Substitutions in a minibinder against TgtA5 cluster protein 2

The target was the bacterial TgtA5 cluster protein 2.

Target sequence: MNKRLHLITTCTRRKAGSVEDTVFPGDASLDDAFDGWYRLIAQAARRPGRVLETGELYRGAHWLRARGIAARWPGIELWAMSAGLGLRHHTDPAVAYEATFHAMPFAPATVWGSLTARPPLAGRCASLAELMQRCPDDRFVIAGSPVYISAAEQDILAGVSALHDAATQLIIVTSQGYRGPLQPFLKRSRADMMATLKSNMTCLNIACAGALIDAMMQADARQAATI

Starting binder sequence: MTEEELEKATRIVSYAAFDQFGVQDKKDQEEVKKILREGVKAVFSDPPDEKKIKEAQKKFQAQIKKILGPENASPLKPEWFRDFVKGALEN

Predicted complex (target, then binder):
């Protein structure tokens, strides 16, 4: 089997379909809020026409650019980090929802921990740690704003120990706002890259990741041609 | 744009800016939010208020440079403020 490259990036606010009543309950204790959330997601998933593939759910420019990167190269697995659904492969089932880290009354890392320990919907893989443990030879490009990287920080760190050579296998693309133990894996996005990458600030992280992935895939193609 | 629409747009744009640029201090957040509110209002005026958009961009860049320090604040291309506001709201 050929080694895969996993492009892992963030959800968008814009979504296909109607949210209806699937709004994260913000005025309860952690356990009560997540119990309520699981019931809302389960109810939505049982309604005809509500379930779609994760890759079709998100409609913001960031995600559309991510899909373009994944379509450009063979062997890319595309994943979303969802503030409401946890880790989703682009083919995993999803429902339209309203949940954002900034609107929740809990720390983003606590939210991510809850969603990955007990996913609201079944999927290919529940956490980044599990993904890296299952795919210790694969490459990983994680692109997201600092709040998403910080939310998933411990999940990523737990997965890093399973990678055979993390220094060459893991790249994290984020802006200057992130500080923490993931710094050895960072490629910082900067505003002065926007012109070269033909990007705005919203898409800067995914545009930077796209350029890195293009370089990696071109290098692989050159190496294969020297057989 | 109604006052309710302006408040919602300002909140979305402000969160994106706080996260992207690492604005964590509450005092800094309030100051940046004030700048962003006037900028969002100017972007969605009919017609857009180009003078106020440029003023908001200048104030925002100055405030971010103060927060990050001059060596960490990348220069911003002309018209990035309008692109940033629209990108945050369309994402």

All structures and binding outcomes described here were computed, not measured.

The first candidate changed the binder from S to W at position 74, L to V at 76, L to Q at 89 and N to Y at 91. Predicted affinity fell sharply, and the model found no reliable bound arrangement. The original N91 had hydrogen-bonded to target T12, R13, R14 and H62. A bulky ring may have fitted poorly there, but no substitution could be blamed individually.

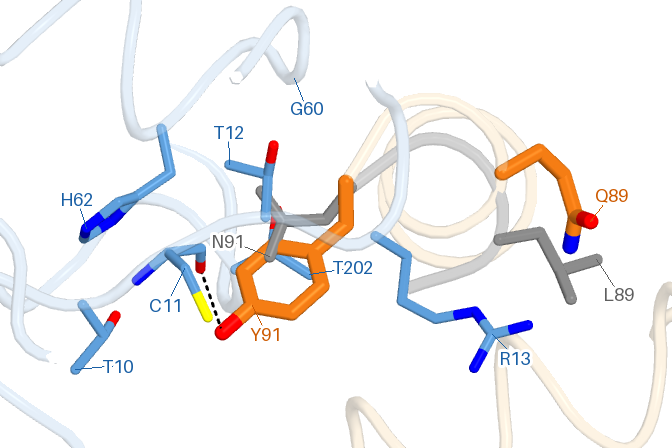
N to Y at position 91 and L to Q at 89 near target T12, R13 and H62, with old side chains gray, new ones orange and target residues blue. Only one of the repeated predictions is pictured each time, with dashes for its possible hydrogen bonds; the description keeps to bonds found in a majority of the models.

Next came D to Q at position 19, Q to R at 20, L to V at 89 and N to W at 91. This candidate was far less likely to bind, by the model, and could not be placed with confidence. Binder D19 had hydrogen-bonded to target S145 and the V147 backbone, while Q20 lay against target M201, so several contact points were altered at once.

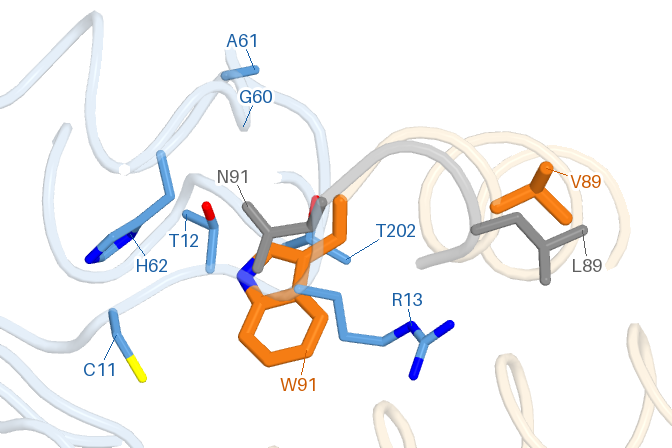
N to W at position 91 and L to V at 89 near target T12, R13 and H62.

N to E at position 91, alone, left predicted affinity about level. The glutamate kept hydrogen bonds to the backbone of target R14 and H62, lost those to T12 and R13, and added contact with G60 and H62. These changes may have balanced out, and the starting design remained the running best.

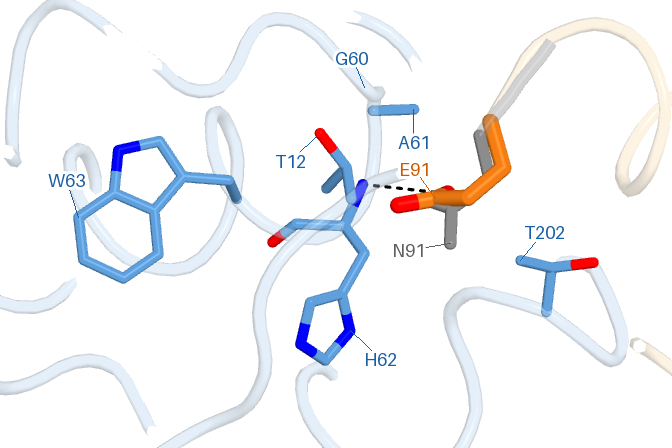
N to E at position 91 beside target T12, G60, H62 and T202.

With D to F at position 19, the modelled interaction became much weaker, and no dependable complex emerged. A phenyl ring cannot accept the hydrogen bonds that aspartate took from target S145 and V147, and it needs more room.

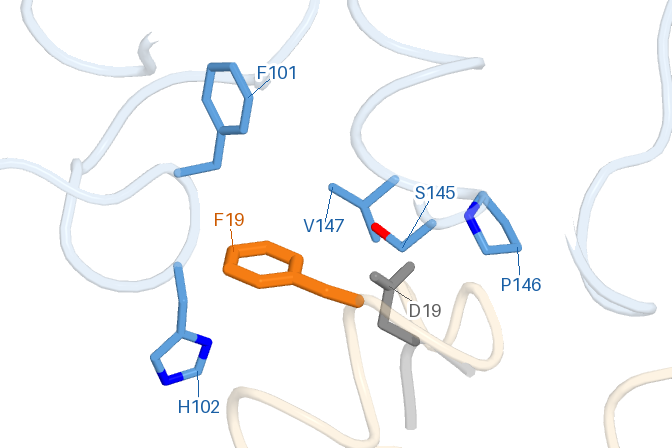
D to F at position 19 near target H102, S145 and V147.

D to Q at position 19 also lowered predicted affinity steeply, leaving the binder's placement uncertain. Glutamine can form hydrogen bonds, so polarity alone was evidently insufficient. The site probably favored aspartate's short reach, its charge, or both.

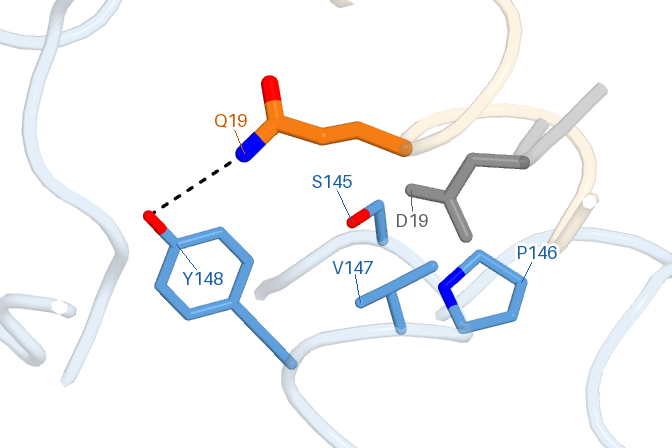
D to Q at position 19 near target S145, P146 and V147.

Another candidate combined I to Y at position 12, D to E at 19, L to I at 76 and A to M at 88. The model rated it much less likely to bind and gave no trustworthy arrangement. Glutamate preserved the charge at 19, hinting that length mattered, but enlarging binder I12 beside target R13, or A88 beside target T202, could also have been responsible.

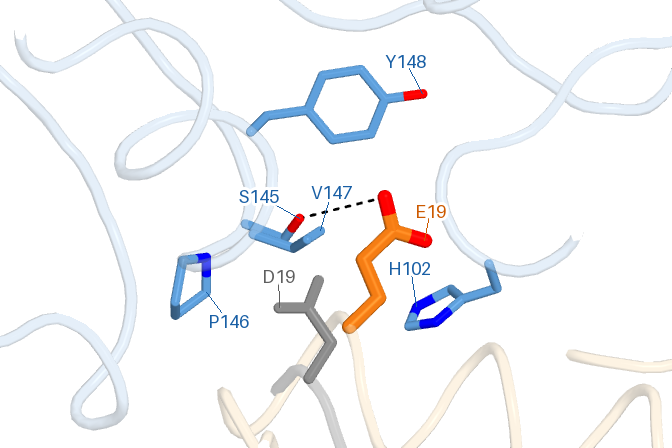
D to E at position 19 near target H102, S145 and V147.

W to Q at position 80 made the modelled interaction much stronger, and this candidate became the running best. The tryptophan, in the binder's fourth helix, had only grazed target M201, whereas the glutamine rested against target M194. Binder F18 gained contact with target H102, and D19 traded its hydrogen bonds to S145 and V147 for one to H102. Removing the bulky ring may have let the binder settle differently.

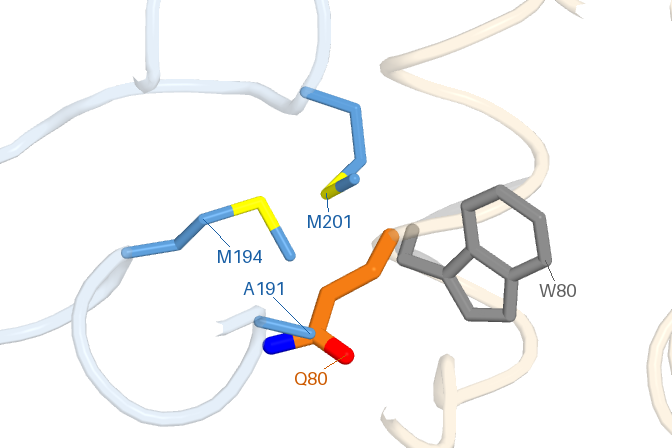
W to Q at position 80 near target A191, M194 and M201.

Predicted affinity hardly moved with Y to F at position 15, which was not kept. Both rings lay against target H102, suggesting that the hydroxyl contributed little.

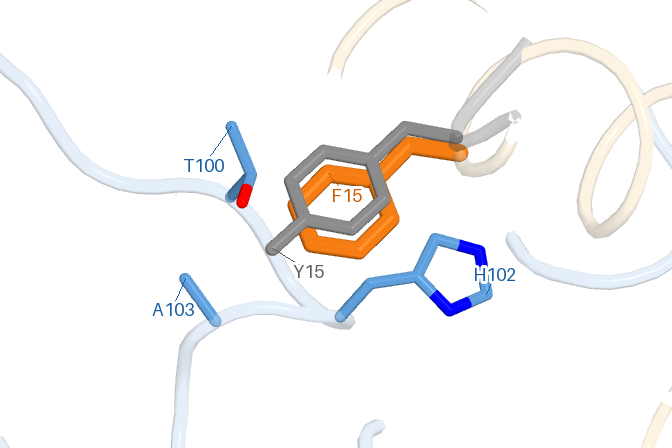
Y to F at position 15 beside target T100, H102 and A103.

The combination of G to V at position 22, L to E at 68, L to I at 76 and E to Y at 90 weakened the modelled interaction. Binder V22 gained contact with target P146 and G177, but position 68 lost its contacts with target G177 and R179, and 76 loosened from M201. Binder Q20 also lost a hydrogen bond to target N205, while position 90 stayed peripheral. The losses apparently outweighed the gain.

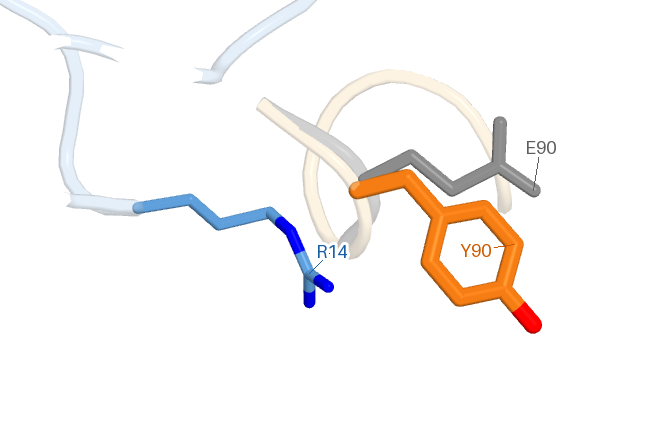
E to Y at position 90 near target R14.

For F to Y at position 18, Q to N at 20, L to N at 68 and E to I at 90, predicted affinity dropped a long way. The ring at 18 still met target H102, but the shorter N20 lacked the hydrogen bonds to target S175 and N205, and N68 made no lasting contact. Either loss could have contributed.

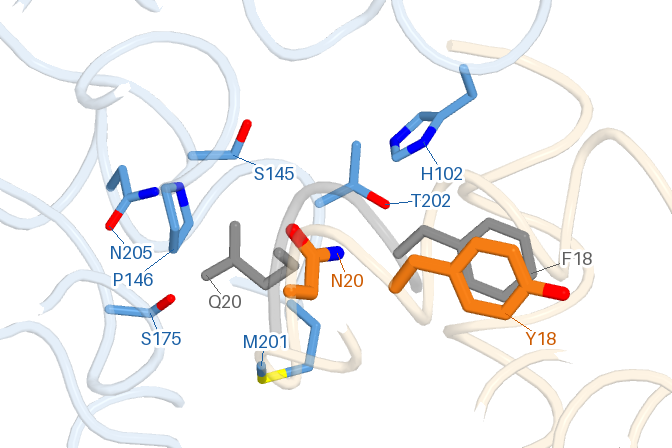
Q to N at position 20 and F to Y at 18 near target H102, S175, M201 and N205.

A candidate with Q to R at position 29, S to E at 74, P to D at 75 and N to E at 91 was more likely to bind, by the model. All four were carried into the running best. Binder E74 reached target R190 and hydrogen-bonded to the A191 backbone, and E91 added a hydrogen bond to the side chain of target H62. Binder R29 and D75 made little or no contact, and D19 returned to target S145 and V147. Acidic residues plausibly suited these arginine-bearing patches, although the substitution at 91 had been neutral alone and credit could not be assigned.

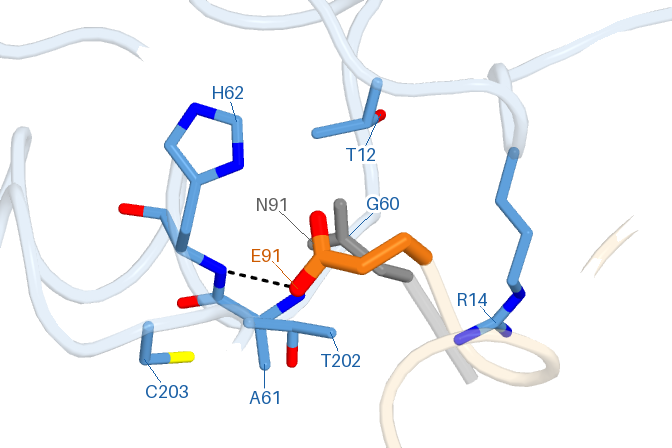
N to E at position 91 near target R14, G60, A61 and H62.

The modelled interaction weakened greatly with F to H at position 21, E to S at 74, G to A at 87 and L to F at 89. Binder H21 lost the phenylalanine's contact with target M201, and S74 gave up target R190 and the hydrogen bond to A191. Binder A87 gained contact with target T202, and F89 kept its backbone bond to R13, making positions 21 and 74 the likelier causes.

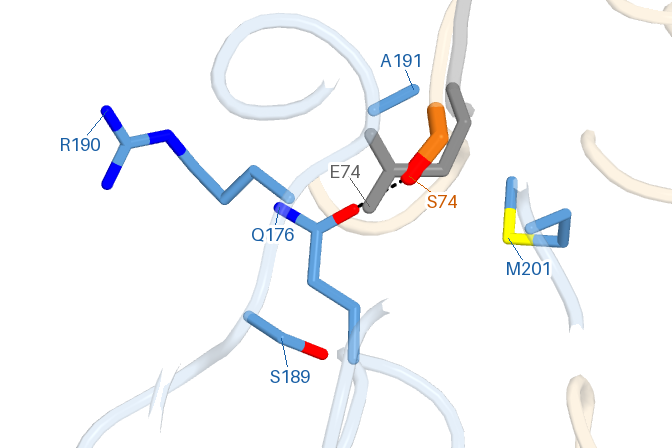
E to S at position 74 near target R190 and A191.

Y to I at position 15, D to E at 19, Q to Y at 20 and D to E at 75 together produced a large fall in predicted affinity. Binder E19 still touched target V147 but made neither of the aspartate's hydrogen bonds, and Y20 lost the bond to target N205. Contacts at 15 and 75 were unchanged. This again suggested a need for precisely placed polar groups at 19 and 20.

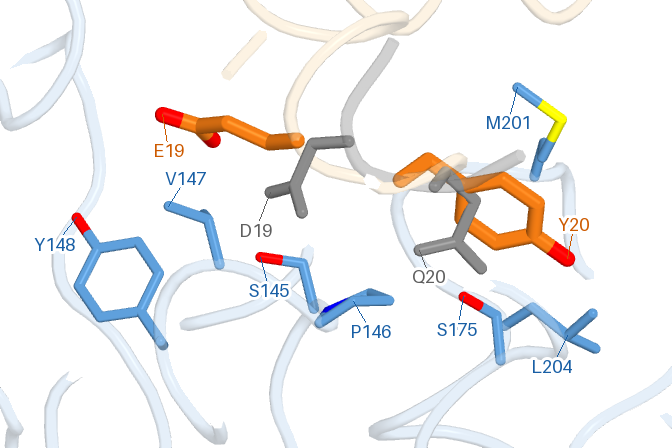
Q to Y at position 20 and D to E at 19 near target S145, V147, S175 and M201.

Predicted affinity rose with G to F at position 22, which joined the running best. The glycine, in the loop after the binder's first helix, had only brushed target G177. The ring lay against target P146, V147, G177 and Y178, probably burying a largely nonpolar surface that had been left uncovered. Binder D19 switched its hydrogen bonding back to target H102.

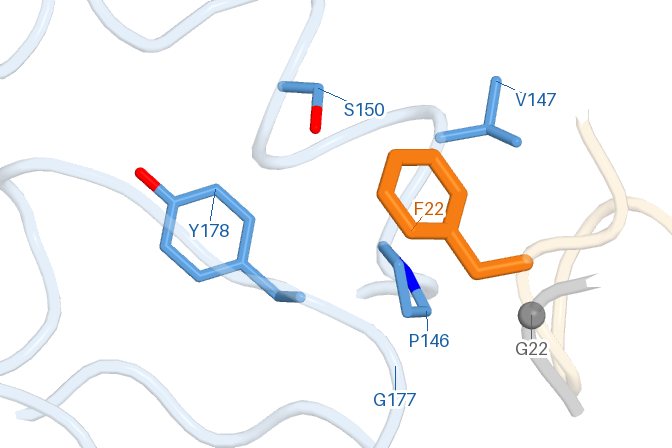
G to F at position 22 against target P146, V147, G177 and Y178.

Y to S at position 15 made no clear difference to the modelled interaction and was not adopted. Serine lost the ring's contacts with target T100 and H102 but kept a backbone hydrogen bond to H102, so the side chain appeared dispensable.

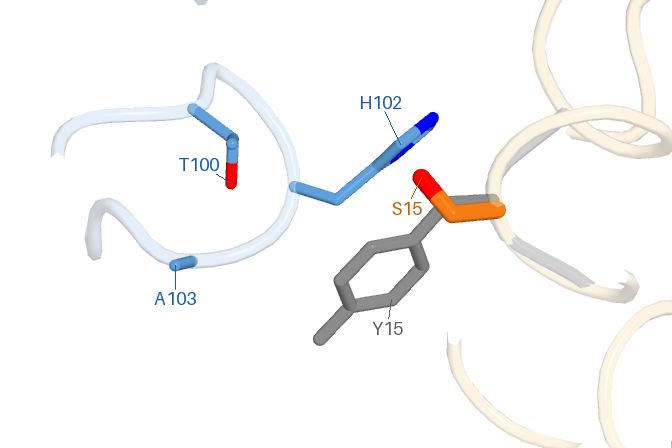
Y to S at position 15 beside target T100 and H102.

After F to H at position 18, the binder was about as likely to bind, by the model, and the running best stood. Either ring lay against target H102, which suggested that this contact tolerated some polarity.

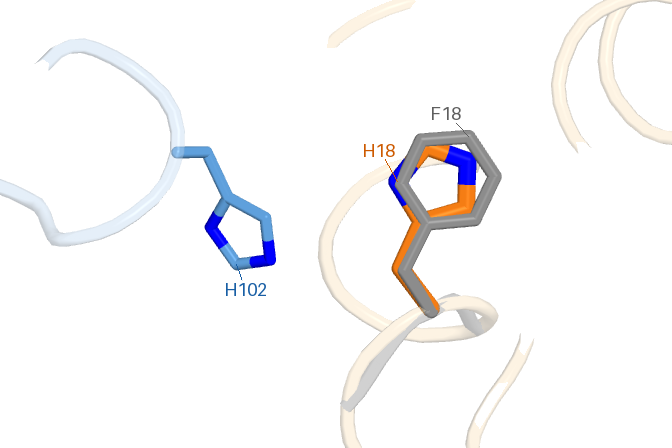
F to H at position 18 beside target H102.

The best design overall carried G to F at position 22, Q to R at 29, S to E at 74, P to D at 75, W to Q at 80 and N to E at 91. Its predicted affinity was far above that of the start, and its interface was modelled with confidence.

Final binder sequence: MTEEELEKATRIVSYAAFDQFFVQDKKDREEVKKILREGVKAVFSDPPDEKKIKEAQKKFQAQIKKILGPENAEDLKPEQFRDFVKGALEE

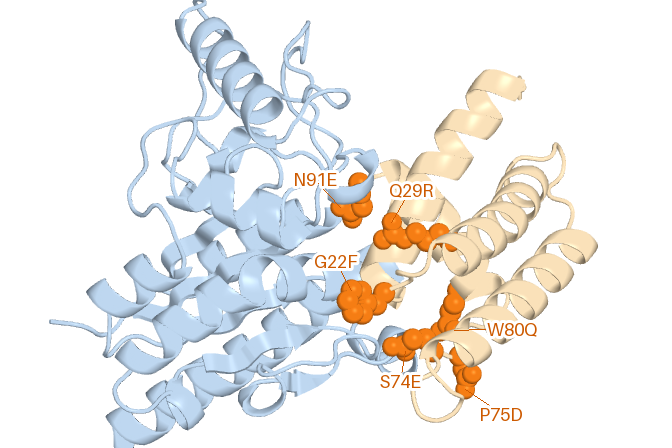
The final complex, with the target pale blue, the binder pale orange and side chains that differ from the start as orange spheres.

The predictions favored aspartate at binder position 19, near target H102 and V147, a phenyl ring at 22 over the target's P146 to Y178 patch, and glutamine rather than tryptophan at 80, beside target M194. These preferences were each supported by single substitutions. Less direct evidence favored Q20 for reaching target N205, nonpolar F21 and L76 alongside F84 around target M201, and E74 beside target A191. Asparagine or glutamate at 91 anchored the binder's end at target T12 to R14 and H62. Position 15 tolerated large or small side chains, and 18 accepted either phenylalanine or histidine. The clearest change to avoid was replacing D19. Aromatic residues at 91 and polar residues at 21 or 68 also appeared only in candidates with weaker predicted binding, though always alongside other substitutions.